Interviewer: The target is a HypC/HybG/HupF family hydrogenase formation chaperone from Alphaproteobacteria.

Target sequence: MCIAVPAEVVSSDGMTALVDVYGDRFRVDLTMMSEQVAPGDFLAVQARRFAVTKIAREEAEAARAFFEDIFPELAARVRGAGIEPAP

Starting binder: SKEAIVEEEMEKVLEAPRNSPDDTELISRRADEMLEAAKKNGVTSKEFKSLAKIFMQRLKDEGESFDIKMKMLTILFEANKALEAAEAAAQ

Predicted starting complex, target first:
Amino acid sequence: MCIAVPAEVVSSDGMTALVDVYGDRFRVDLTMMSEQVAPGDFLAVQARRFAVTKIAREEAEAARAFFEDIFPELAARVRGAGIEPAP
Amino acid sequence: SKEAIVEEEMEKVLEAPRNSPDDTELISRRADEMLEAAKKNGVTSKEFKSLAKIFMQRLKDEGESFDIKMKMLTILFEANKALEAAEAAAQ
Repeated sequence: MCIAVPAEVVSSDGMTALVDVYGDRFRVDLTMMSEQVAPGDFLAVQARRFAVTKIAREEAEAARAFFEDIFPELAARVRGAGIEPAP
Repeated sequence: SKEAIVEEEMEKVLEAPRNSPDDTELISRRADEMLEAAKKNGVTSKEFKSLAKIFMQRLKDEGESFDIKMKMLTILFEANKALEAAEAAAQ
């Protein structure tokens, strides 16, 4: 099975993206990607360094629902982080 | 019990990201072993999620790092998704 933590794009310059995982933000390399990314997209990230592919919104939302069901404190992190798409 | 067997496999999975965080092949292999143990012992997706919730609460109580908890959650999600697919195919 492929194990990649889903990460939401906050912003992108085309070569890198700033991504968010429940308030934990880090920059990833987009050079392995075959398509453009935009704020709000979800990416599969390896080693906290490389974006591999987009994750379908439905799949990313299912993962988040699972995470928050299993580990409810994550819901507070999302609300407390106040993360907004860049204008 | 089937619960104890799967919980022990969860512990083995957890050891991989703790000790060898970049060894994606080891992590994937241990995740597969956990999934197969759940299947072999008749653990349903509902039961697996109950065990996962208890396991994650224990990691929280023990002060496990956020990064490791997120890795474990992702592994548990993928395993549960595979378990759900196996249950649907067995209908």

Designer: The structures and binding effects here, however plausible, are computed rather than measured.

Interviewer: What happens with the first trial, A31K/K81H?

Designer: It is predicted to be very damaging. Ala31, in binder helix 2, rests against target Met1, whereas lysine only grazes target Ile3. In helix 4, histidine gives up Lys81's salt bridge to target Glu59. Binder Ser28 also loses its hydrogen bond to the Met1 backbone. Either swap could be responsible.

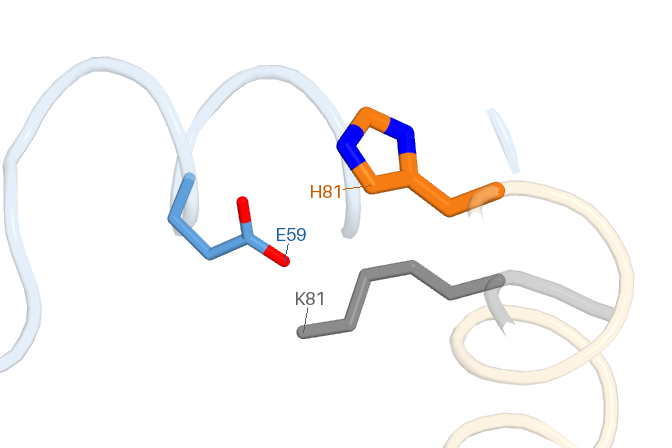
K81H beside target Glu59, with the old side chain gray, the new one orange and target residues blue. These views use one predicted model apiece and draw its polar contacts as dashes; the discussion ignores those that don't recur across predictions.

Interviewer: What about L73F, in helix 4?

Designer: The modelled interaction gets much weaker. Leu73 nestles against target Phe67, Ile70 and Phe71, and with phenylalanine the binder cannot be placed reliably. Being hydrophobic is apparently not enough here.

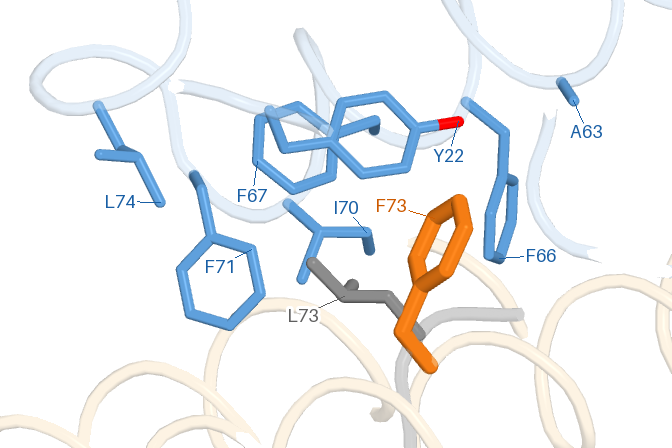
L73F among target residues including Phe67, Ile70 and Phe71.

Interviewer: And D32L, in helix 2?

Designer: It is predicted to be tolerated, with no real gain. Aspartate and leucine alike only brush target Met1. The starting binder remains the best design so far.

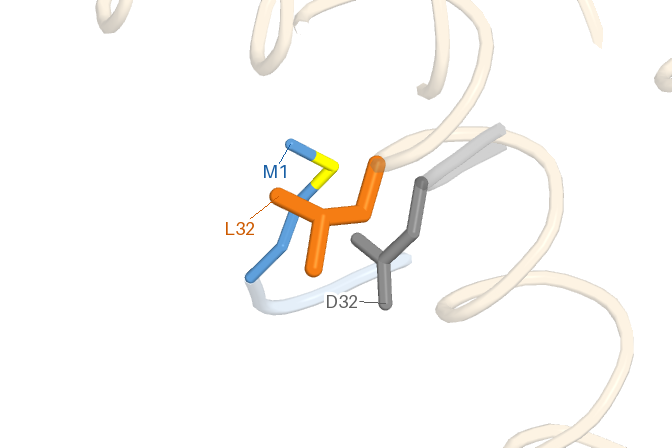
D32L next to target Met1.

Interviewer: How does A52S/K60H/L76M fare?

Designer: This is computed to be favorable and becomes the best design so far. In helix 3, Ser52 keeps alanine's contact with target Ile70, while His60 stays against target Phe71 and Glu73 without lysine's salt bridge. Met76, like leucine, meets target Phe66. Elsewhere, binder Ile27, Phe66 and Asp67 gain packing against target Ile3, Val21 and Arg48, respectively. The overall fit may improve, but no single swap can take the credit.

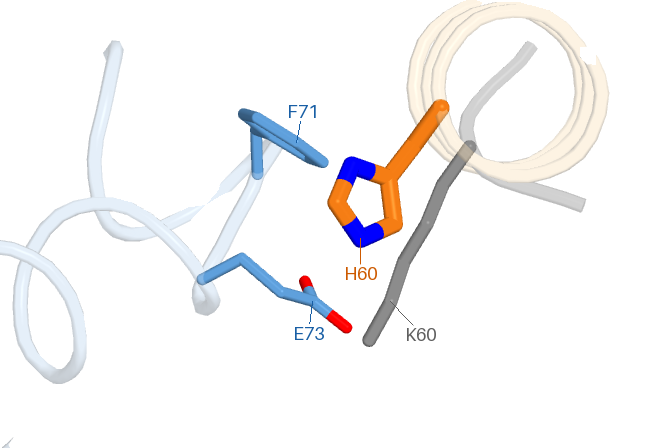
K60H with target Phe71 and Glu73.

Interviewer: On that design, what does F66V/L73W do?

Designer: It is computed to be highly unfavorable, leaving no dependable binding arrangement. Binder Phe66, in helix 4, lies against target Val21, Asp24, Leu74 and Arg77, and valine offers less surface. Tryptophan may crowd Leu73's site, which would fit the phenylalanine result.

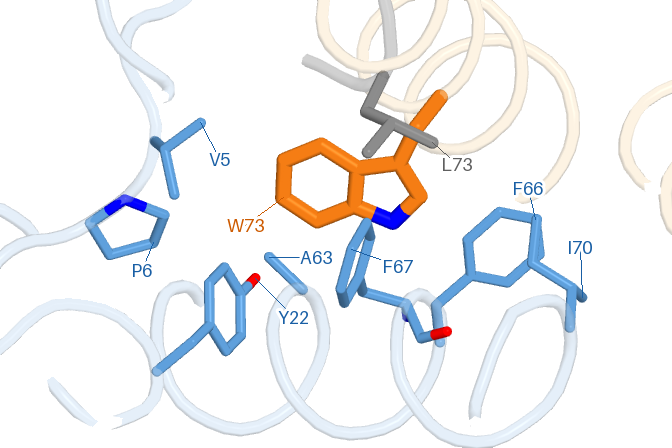
L73W amid target residues including Phe66, Phe67 and Ile70.

Interviewer: And F66W/F77H, both in helix 4?

Designer: The modelled interaction gets weaker. Trp66 keeps target Leu74 and Arg77 but trades Val21 and Asp24 for Tyr22. Binder Phe77 covers target Ala62, Ala63, Phe66 and Phe67, and histidine loses Ala62. A smaller, more polar ring may suit that oily patch poorly, though either swap could matter.

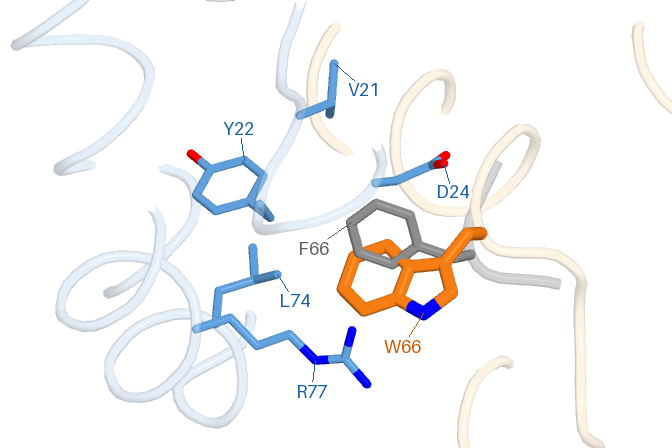
F66W with target Val21, Tyr22, Asp24, Leu74 and Arg77.

Interviewer: What comes of D32L/K53R/M76D?

Designer: The trio is predicted to be tolerated, but is not kept. Asp32 by now hydrogen-bonds to the backbone of target Met1, and leucine substitutes packing. Arg53 retains lysine's salt bridge to target Asp69 and adds a backbone hydrogen bond. Asp76 still touches target Phe66. Some contacts elsewhere disappear, so gains and losses may cancel.

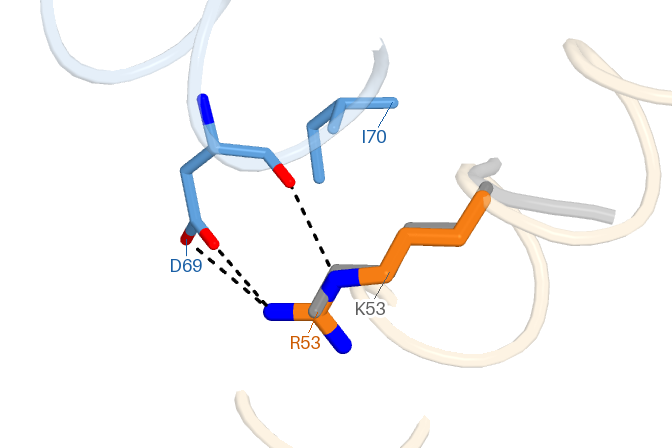
K53R beside target Asp69 and Ile70.

Interviewer: What does S52W do?

Designer: It is predicted to be damaging. Serine sits against target Ile70, but the much larger tryptophan hardly meets it, and binder His60 loses target Glu73. The ring probably fits poorly where the helices meet.

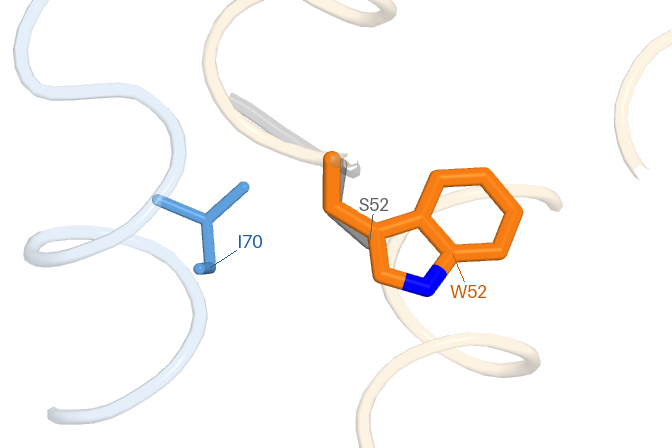
S52W next to target Ile70.

Interviewer: How about E78N, in helix 4?

Designer: The modelled interaction gets stronger, making this the best design so far. Glu78 puts a negative charge near target Glu59. Neutral asparagine removes that likely repulsion, rests against target Met1 and hydrogen-bonds to the Cys2 backbone. Binder Thr24 and Thr74 also gain contact with target Ile3. Both charge relief and the new contacts plausibly help.

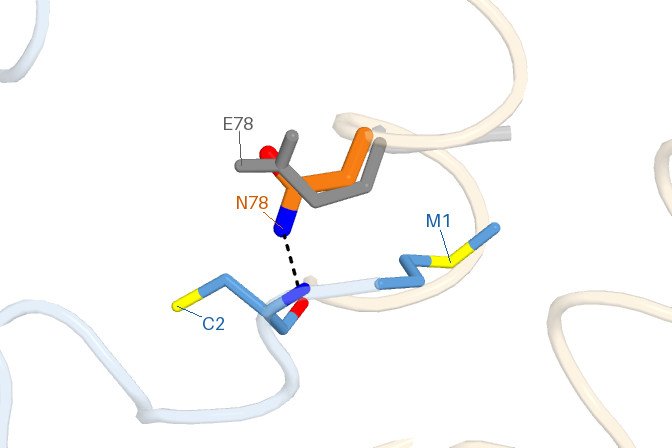
E78N with target Met1 and Cys2.

Interviewer: With Asn78 in place, what about S52M?

Designer: It is computed to be strongly unfavorable. Methionine keeps target Ile70 and adds target Phe66, yet binder Thr24 and Ile27 lose target Ile3, and binder Ser28 loses its bond to target Met1. Extra bulk on helix 3 may shift helix 2 away from the target's N-terminus.

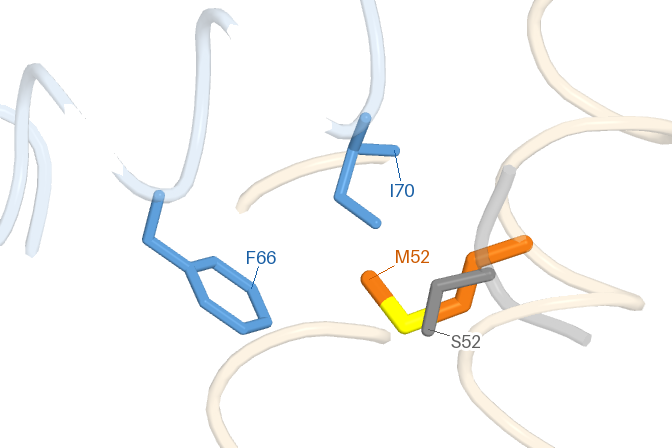
S52M beside target Phe66 and Ile70.

Interviewer: And K53R/H60D?

Designer: The modelled interaction is essentially unchanged, and neither swap is carried forward. Arginine again adds a hydrogen bond to the backbone of target Asp69. Asp60 keeps target Phe71 but loses Glu73, so the effects may be small or offsetting.

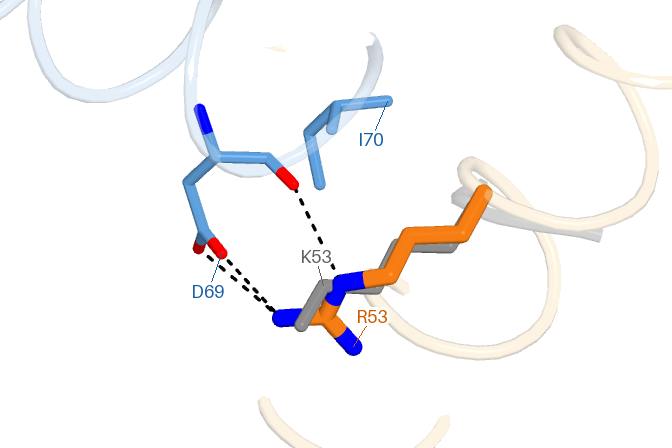
K53R with target Asp69 and Ile70.

Interviewer: What happens with L73D?

Designer: It is predicted to be severely damaging, and no trustworthy placement emerges. Leucine's neighbors, target Phe67, Ile70 and Phe71, are nonpolar, and burying a charge among them is probably costly.

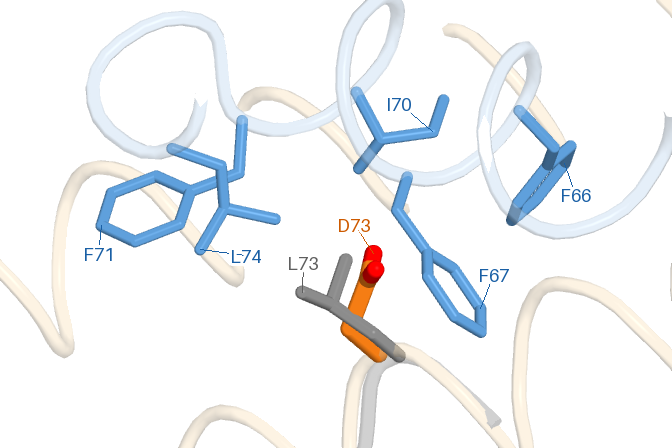
L73D laid onto the earlier design's pose, with target Phe66, Phe67, Ile70, Phe71 and Leu74.

Interviewer: What about K49L/Q57L, in helix 3?

Designer: The pair is computed to be unfavorable. Lys49 spans target Phe66 and Ile70, while leucine keeps only Phe66. Gln57 skims target Glu73, and its replacement settles against target Phe71. Binder Ser52, His60 and Phe66 also lose contacts, which may outweigh that addition.

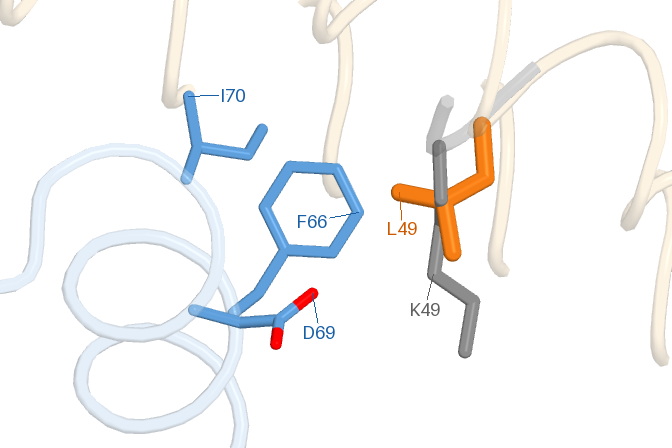
K49L near target Phe66, Asp69 and Ile70.

Interviewer: How does T24F/K71Q fare?

Designer: It is predicted to be advantageous and becomes the best design so far. Thr24, in helix 2, contacts target Ile3, and phenylalanine extends that to target Gln46 and Ala47. Binder position 71 stays peripheral, with lysine brushing target Val5 and glutamine brushing Ile3 as well. The ring's broader coverage is the likelier explanation, but the swaps are not tested separately.

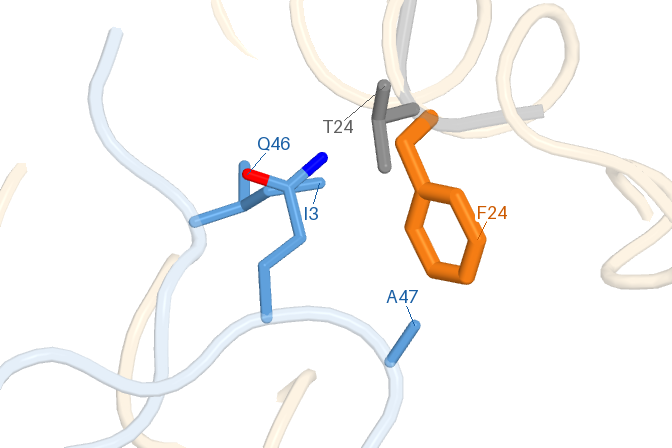
T24F with target Ile3, Gln46 and Ala47.

Interviewer: From there, what does I27K/Q71A/F77I do?

Designer: The modelled interaction gets far weaker. Position 27 moves from target Ile3 to Met1, and Ala71 makes no lasting contact. Ile77 keeps target Phe66 and Phe67 and reaches Ile3, but gives up Ala62 and Ala63. Binder Phe24 also loses its packing, suggesting a wider rearrangement that cannot be pinned on one swap.

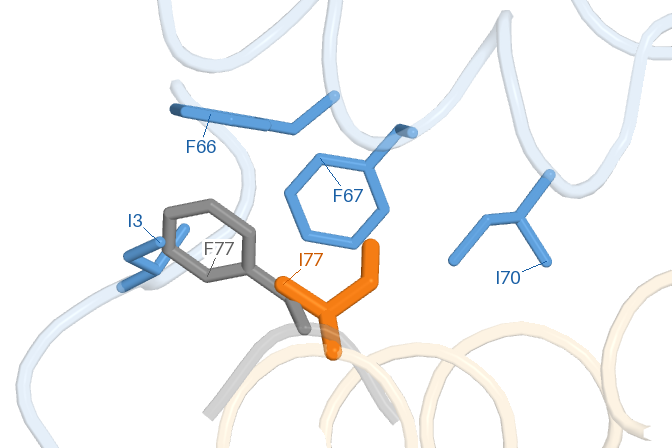
F77I, with the old binder laid onto the new pose, near target Ile3, Phe66, Phe67 and Ile70.

Interviewer: And A31L/F77L?

Designer: That is computed to be very unfavorable. Leu31 loses alanine's contact with target Met1, and binder Ser28 and Asp32 lose their hydrogen bonds to its backbone. Leu77 keeps most of phenylalanine's partners but misses target Ala62. As with lysine, a larger residue at 31 may dislodge the target's N-terminus, though neither trial isolates it.

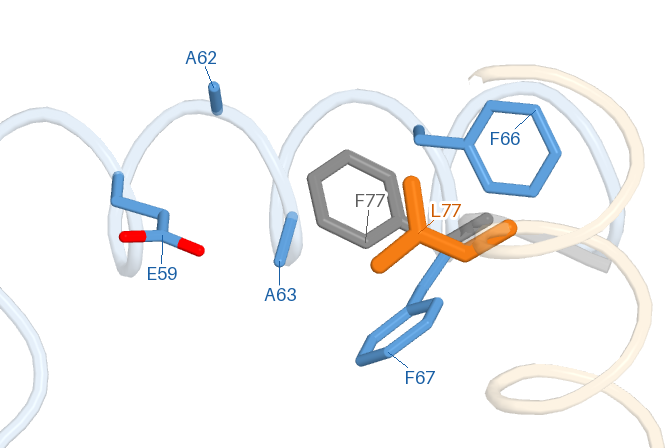
F77L with target Glu59, Ala62, Ala63, Phe66 and Phe67.

Interviewer: Which design comes out best overall?

Designer: The one carrying T24F/A52S/K60H/K71Q/L76M/E78N. Its modelled interaction is much stronger than the starting binder's, and its interface is predicted with confidence.

Final sequence: SKEAIVEEEMEKVLEAPRNSPDDFELISRRADEMLEAAKKNGVTSKEFKSLSKIFMQRLHDEGESFDIKMQMLTIMFNANKALEAAEAAAQ

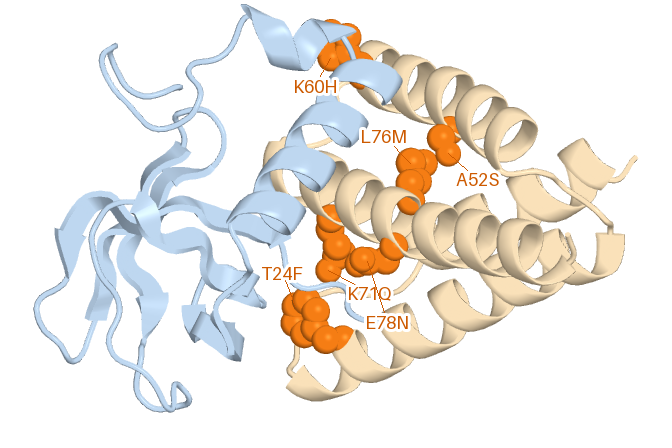
The whole final complex, with the target pale blue, the binder pale orange and side chains that differ from the start as orange spheres.

Interviewer: What does this target want from a binder?

Designer: The predictions favor a closely fitted hydrophobic face against target Phe66, Phe67, Ile70 and Phe71. On the binder, that means leucine at 73, flanked by Met56 and Met70, and probably phenylalanine at 66 and 77, although those two change only alongside other swaps. Around this core, binder Lys53, Asp67 and Lys81 pair with target Asp69, Arg48 and Glu59.

They also favor holding the target's N-terminus, with neutral Asn78, backbone hydrogen bonds from Ser28 and Asp32, and probably an aromatic ring at 24 and a small residue at 31. Binder positions 32, 53, 60 and 76 appear more forgiving. The predictions argue against aromatic or acidic residues at 73, bulk at 52 and a negative charge at 78.